Biochemist: The target is the Death on curing protein from Stenotrophomonas: MYLDLEAILALYDDLRHDFAVGVASIDPFKIEGALSRVESNFVYGNPPPGIPQLGALLGYSIAKAHAFGDGNKRTAFAAMDLFLQQNGWVNGADGIETAKKIEQVVANEISEAEFIEWIAMHCVDEYELFEEDHQFEEDVE

The starting design is a 64-residue minibinder: MKSYRERSEAFQNFYKALKALREAGLGNPEKREALAQAALDFLRAFGEDFTEEDAQELVEFFLN

Structure prediction before any mutation:
């Protein structure tokens, strides 16, 4: 499952209209750039990145892109977490820690690699959690 | 922490509350209270030590 430009713009729209002042400012090329970075890392990454790394890259790229006049941080948060959920992963960091980390990205206090590593270490794969439960039953035999 | 499904549901409910406030206007006290509770519920899906102040911090992140 993938987020595309239309989905990210819809997400931005849901988060923005009541919380932004003035006329919305949207540069869809910058969002397409963020998506292209994620796709490029999927195709060319070595070692191949996992879903956590791709989700984190998406969040980082949106936070830094300045595609929106306002709402870049909250859109980054939501797009990353939705990407993870749609692909069977959970961001195990709570919303406060995630928000603080994204603020560090925008403040240039954390690098792209550091942000990706932090997100990835907190992600949990739902499939592996399910498989662990079934293996535990097998062990009881 | 809560299960994957419970955390995902809390996240979705938080976004529904943000959307409801947007539709009603930022000054709507019922929707603001519902948003604060949804934020608290979302945080508490990850642990029980979160307070109303923490929920307000998360709300401010999304309103800023």
């Amino acid at each position: 499952m993938y987020l595309d430009l239309e989905a990210i713009l819809a997400l931005y729209d849901d988060l923005r209209h009541d919380f932004a002042v003035g006329v919305a400012s949207i540069d869809p090329f910058k969002i397409e750039g963020a998506l292209s970075r994620v796709e490029s890392n999927f195709v060319y990454g070595n070692p191949p990145p996992g879903i956590p790394q791709l989700g984190a890259l998406l969040g980082y790229s949106i936070a830094k892109a300045h595609a929106f006049g306002d709402g870049n941080k909250r859109t980054a948060f939501a797009a990353m977490d939705l990407f993870l959920q749609q692909n069977g992963w959970v961001n195990g960091a709570d919303g406060i820690e995630t928000a603080k980390k994204i603020e560090q990205v925008v403040a240039n206090e954390i690098s792209e690699a550091e942000f990706i590593e932090w997100i990835a270490m907190h992600c949990v794969d739902e499939y592996e959690l399910f498989e662990e439960d079934h293996q535990f039953e097998e062990d009881v035999e | 922490m809560k299960s994957y499904r419970e955390r995902s549901e809390a996240f979705q409910n938080f976004y529904k509350a943000l959307k409801a406030l947007r539709e009603a206007g930022l000054g709507n006290p019922e929707k603001r209270e519902a948003l604060a509770q949804a934020a608290l519920d979302f945080l508490r899906a990850f642990g029980e030590d979160f307070t109303e102040e923490d929920a307000q911090e998360l709300v401010e992140f999304f309103l800023n």

Where do they meet?

Structural biologist: The binder's three helices cover a largely helical site, including target Asp14, Leu15, Arg74, Phe77 and Gly95 to Glu103, plus the strand and loop around Val90. All structures and outcomes here are computed predictions of that interface, not measurements. Each trial modifies the incumbent, the best design so far.

Biochemist: Is p.Leu58Lys likely to strengthen binding?

Structural biologist: No, it is predicted to weaken it. Binder Leu58, in helix 3, rests against target Gly95, and the lysine variant cannot be placed reliably. Glycine allows a close approach, probably leaving little room for a solvated charge.

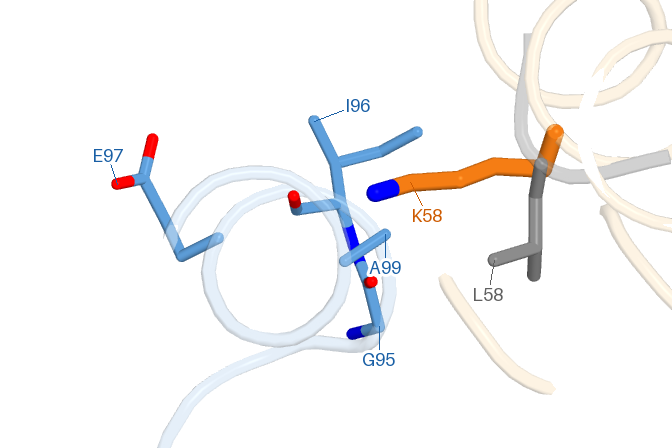
Mutation p.Leu58Lys overlaid on the earlier pose near target Gly95 and Ile96, with the old side chain gray, the new orange and target residues blue. Here and below, any dashes link polar atoms that lie close in one sampled model; some don't hold up in repeat predictions, and the text doesn't count them.

Biochemist: Where does p.Phe61Leu land relative to the incumbent?

Structural biologist: Below it in the predictions. Binder Phe61, in helix 3, nestles among target Lys73, Arg74, Phe77, Ala99, Ile102 and Glu103. Leucine yields no dependable binding arrangement, perhaps because it underfills this pocket.

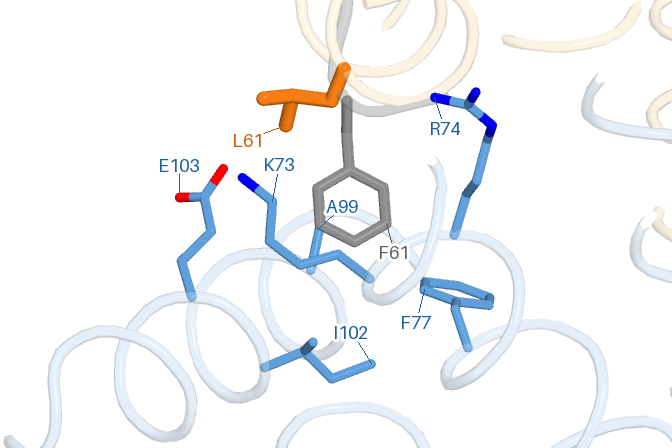
Mutation p.Phe61Leu overlaid on the earlier pose near target Lys73, Phe77 and Ile102.

Biochemist: What is the expected outcome of p.Tyr4Pro?

Structural biologist: Likely much improved, making it the incumbent. In helix 1, binder Tyr4 hydrogen-bonds to the target's Gln85 backbone and touches Trp89, Val90 and Glu126. Proline meets target Val90 and Leu129, while binder Leu18 gains target Leu15. Proline suits helix beginnings and may help this helix settle against the target.

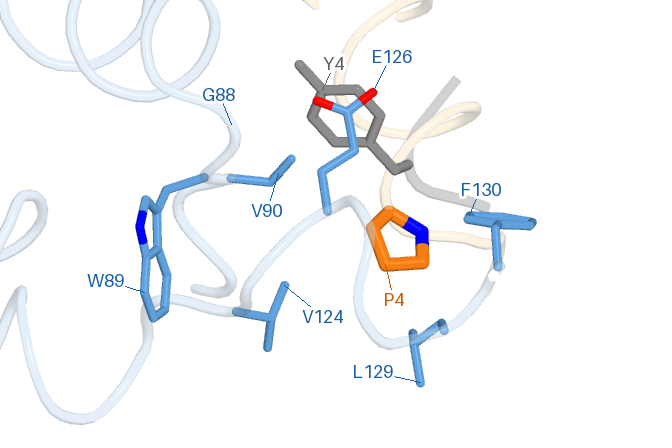
Mutation p.Tyr4Pro beside target Trp89, Val90, Glu126 and Leu129.

Biochemist: Keep or toss p.Phe46His?

Structural biologist: Either; predicted binding hardly moves, so the incumbent stays. Both rings, in helix 2, lie against the target's Gly92, Ala93 and Asp94 loop. Histidine adds hydrogen bonds to the backbone of target Asn91, Gly92 and Ala93, which may only repay the cost of burying a polar ring.

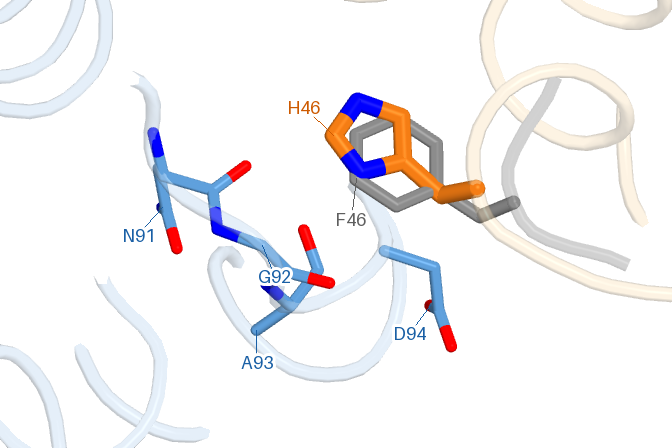
Mutation p.Phe46His beside target Asn91 through Asp94.

Biochemist: Is p.Arg7Val a good or bad idea for binding?

Structural biologist: Good: predicted affinity rises, and it carries forward. Binder Arg7, in helix 1, only grazes target Val90, Gly92 and Val124, whereas valine sits firmly against Val90. That nonpolar match apparently outweighs a lost hydrogen bond between the binder's Leu63 backbone and target His17.

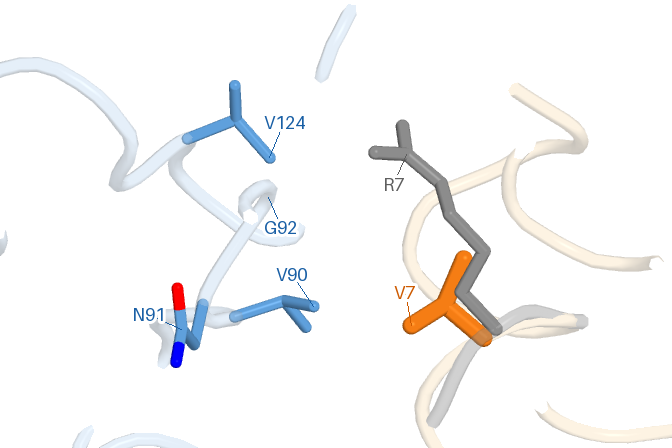
Mutation p.Arg7Val beside target Val90, Gly92 and Val124.

Biochemist: Does binding survive p.Pro4Asn intact?

Structural biologist: No, it weakens in the model. The incumbent's Pro4 now touches target Val90, Val124, Glu126 and Glu128; asparagine retains only Val90 and Glu126. Hydrogen bonds appear elsewhere, but binder Arg22 loses its salt bridge to target Asp13. Proline's compact, rigid ring seems the better fit.

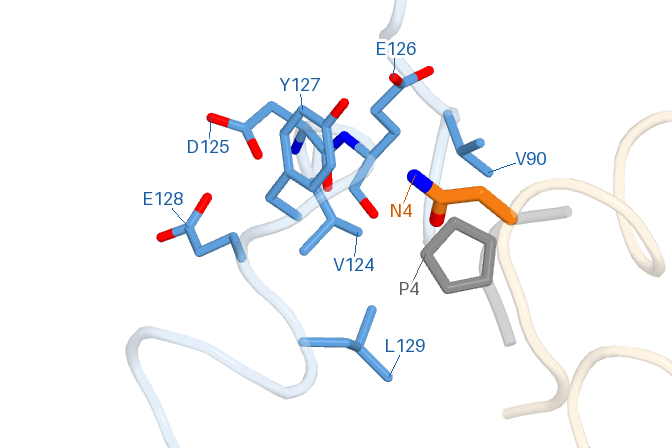
Mutation p.Pro4Asn beside target Val90, Val124, Glu126 and Glu128.

Biochemist: Is p.Asn64Glu likely to strengthen binding?

Structural biologist: No, it is predicted to be neutral and is not retained. The binder's terminal Asn64 brushes target Asp70 and Arg74. Glutamate forms a salt bridge with target Lys73, and its backbone hydrogen-bonds to His17 and Arg74. Repulsion from nearby target Glu103 may cancel those gains.

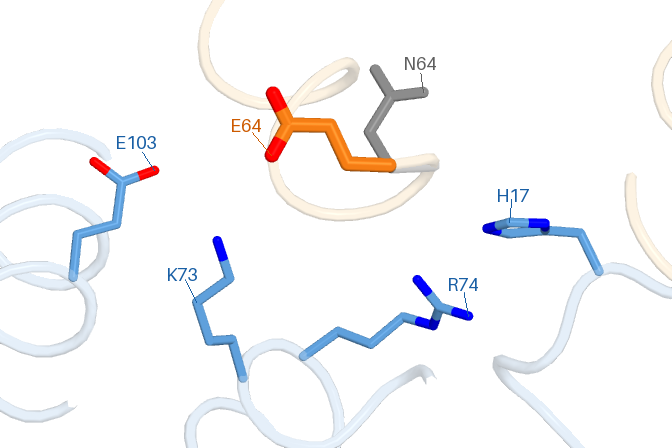
Mutation p.Asn64Glu beside target His17, Lys73, Arg74 and Glu103.

Biochemist: Where does the combination of p.Ser8Ile, p.Phe46His and p.Phe61Trp land?

Structural biologist: Above the incumbent in predicted binding, so all three carry forward. In helix 1, Ile8 trades serine's hydrogen bond to target Gln85 for broader packing across Gln85, Val90 and Glu126. Binder His46 bonds to the backbone of target Asn91 and Ala93. Binder Trp61 fills phenylalanine's pocket, adding contact with target Arg74 and a hydrogen bond to Glu103. This trial cannot apportion the credit.

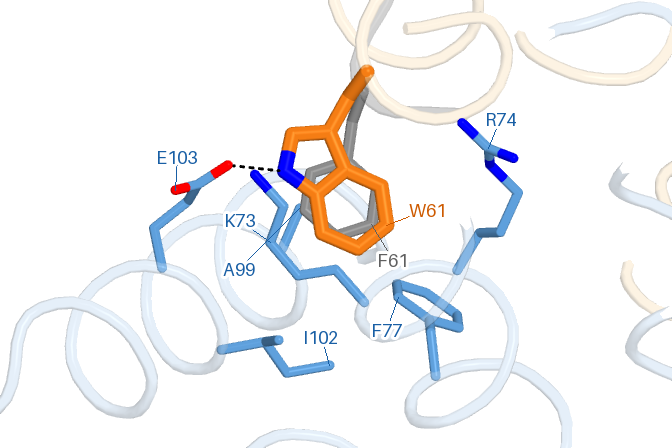
Mutation p.Phe61Trp beside target Arg74, Phe77 and Glu103.

Biochemist: Keep or toss p.Phe11Val?

Structural biologist: Toss; modelled binding worsens sharply. From helix 1, Phe11 spans target Phe77, Ala78 and Asp81, while valine reaches only Asp81. Binder Tyr15 also shifts from target Leu11 and Asp14 toward Ala78 and Asp81, possibly compensating for the missing ring.

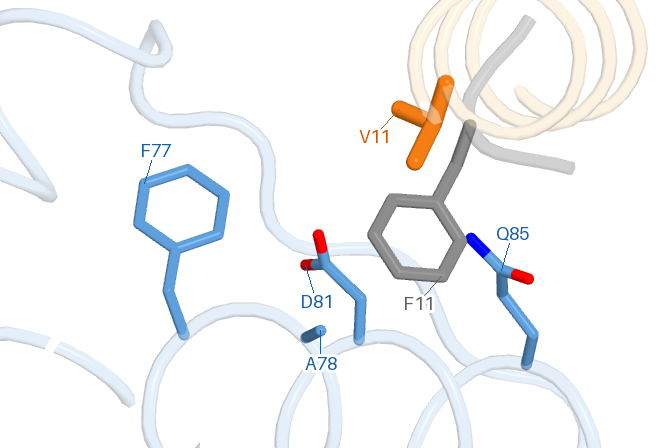
Mutation p.Phe11Val beside target Phe77, Ala78 and Asp81.

Biochemist: Is p.Trp61Met a good or bad idea?

Structural biologist: Bad; predicted binding drops steeply. Methionine lacks the ring that lies against target Phe77 and donates a hydrogen bond to Glu103, and the variant's placement is uncertain. A flexible hydrophobic chain seems insufficient here.

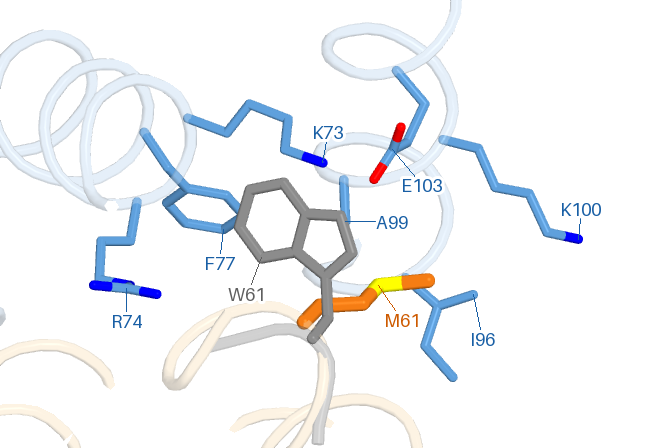
Mutation p.Trp61Met overlaid on the earlier pose near target Phe77, Ala99 and Glu103.

Biochemist: Does binding survive p.Glu57Tyr intact?

Structural biologist: Yes, it is expected to hold about level, and the incumbent stays. Either side chain leans from helix 3 onto target Ile96, so the ring finds no new partner.

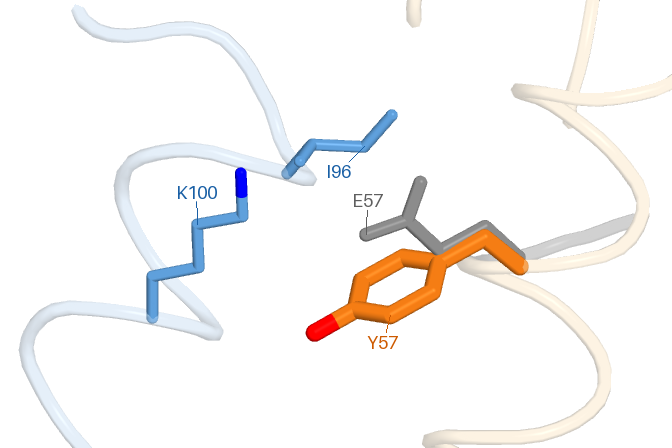
Mutation p.Glu57Tyr beside target Ile96 and Lys100.

Biochemist: Is p.Trp61Leu likely to strengthen binding?

Structural biologist: No, the prediction is far weaker binding. Tryptophan's fit between target Lys73, Phe77 and Ile102 gives way to an unresolved arrangement. Leucine also trails phenylalanine, which cannot make tryptophan's hydrogen bond, so aromatic bulk probably matters in itself.

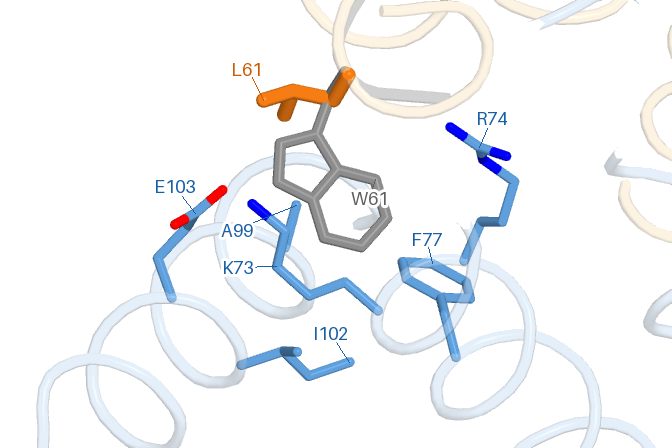
Mutation p.Trp61Leu overlaid on the earlier pose near target Lys73, Phe77 and Ile102.

Biochemist: Where does p.Phe62Gln land?

Structural biologist: Far below the incumbent, as computed. Binder Phe62, in helix 3, presses against target Arg74 and Phe77, and its backbone hydrogen-bonds to Arg74. No trustworthy complex emerges with glutamine, whose polar amide presumably covers that surface poorly.

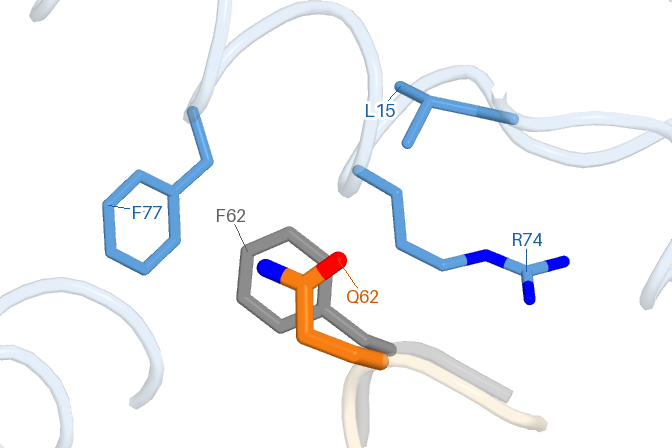
Mutation p.Phe62Gln overlaid on the earlier pose near target Leu15, Arg74 and Phe77.

Biochemist: What is the expected outcome of p.Tyr15Arg?

Structural biologist: Likely impaired. Binder Tyr15, in helix 1, covers target Leu11, Asp14 and Leu15 and hydrogen-bonds to Asp14. Arginine contacts target Leu82 instead. This mixed patch appears to prefer a ring with a polar tip over a positive charge.

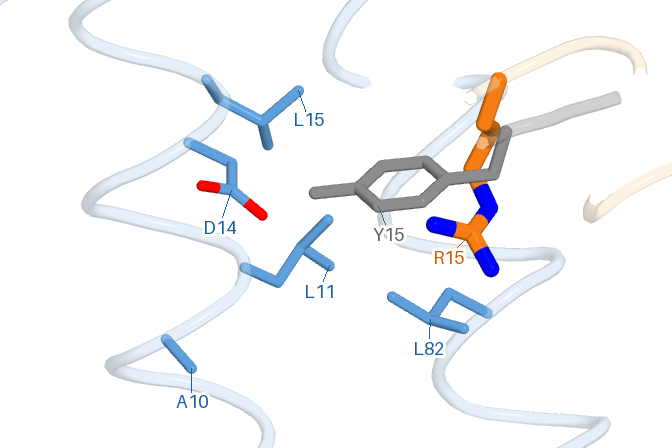
Mutation p.Tyr15Arg beside target Leu11, Asp14, Leu15 and Leu82.

Biochemist: Keep or toss p.Glu48His?

Structural biologist: Either; computed binding is essentially unaffected, so Glu48 remains. Neither residue at this binder loop position makes lasting contact with the target.

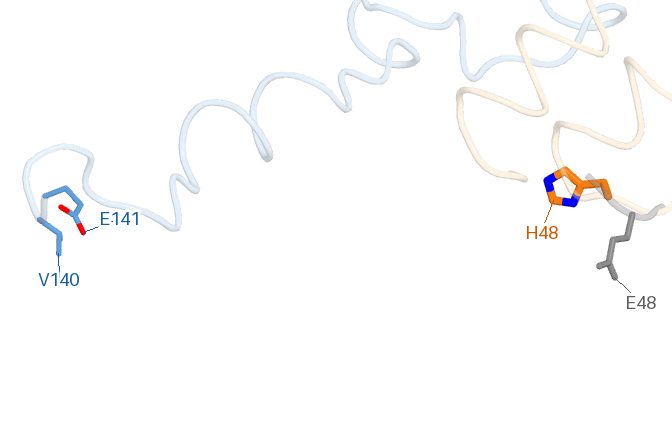
Mutation p.Glu48His with target Val140 and Glu141.

Biochemist: Is p.Ile8Ala a good or bad idea?

Structural biologist: Neither, really: predicted binding holds steady, and Ile8 stays. Alanine keeps target Gln85 but loses Val90 and Glu126, while binder Phe42 gains target Gly95. Isoleucine's extra bulk therefore looks dispensable.

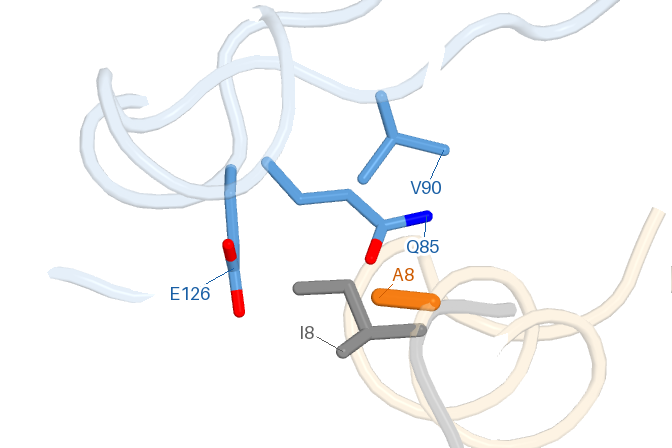
Mutation p.Ile8Ala beside target Gln85, Val90 and Glu126.

Biochemist: Does binding survive p.Arg5Lys, p.Lys19Met and p.Glu48His together?

Structural biologist: No, it is predicted to weaken greatly. In helix 1, position 5 has no stable target contact either way, while Met19 still touches target Asp14 but loses lysine's salt bridge. Binder His48 merely skims target Asp94. Binder Tyr15 also loses its hydrogen bond to Asp14, and Leu18 moves from target Leu15 to Phe19. Disruption around Asp14 is a plausible cause, though no trial isolates p.Lys19Met.

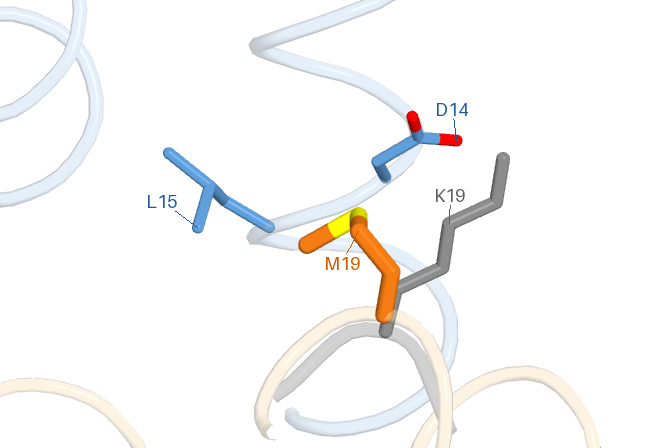
Mutation p.Lys19Met beside target Asp14 and Leu15.

Biochemist: Which design ranks highest overall?

Structural biologist: The one carrying p.Tyr4Pro, p.Arg7Val, p.Ser8Ile, p.Phe46His and p.Phe61Trp. It ranks far above the start, with a confidently predicted interface: MKSPREVIEAFQNFYKALKALREAGLGNPEKREALAQAALDFLRAHGEDFTEEDAQELVEWFLN

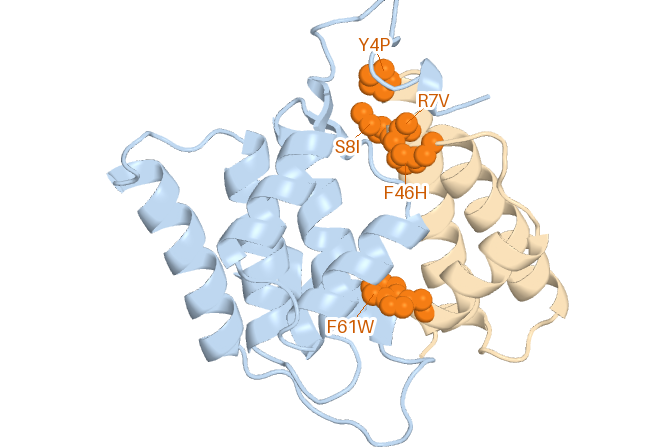
The whole final complex, with the target pale blue, the binder pale orange and side chains differing from the start as orange spheres.

Biochemist: What does this target want from a binder?

Structural biologist: The predictions favor aromatic rings around target Phe77, supplied by binder Phe11, Trp61 and Phe62, with nonpolar Leu58 against target Gly95. Near the target's Val90 strand, they favor compact Pro4 and Val7. Target Asp14 pairs with binder Tyr15 and Lys19, although the evidence for lysine is indirect.

Binder positions 8, 46, 48, 57 and 64 tolerate the alternatives tried, and extra hydrogen bonds alone do not guarantee a gain. The predictions argue against replacing the central rings with aliphatic or polar side chains, putting positive charge at 15 or 58, and, more tentatively, giving up the salt bridge to target Asp14.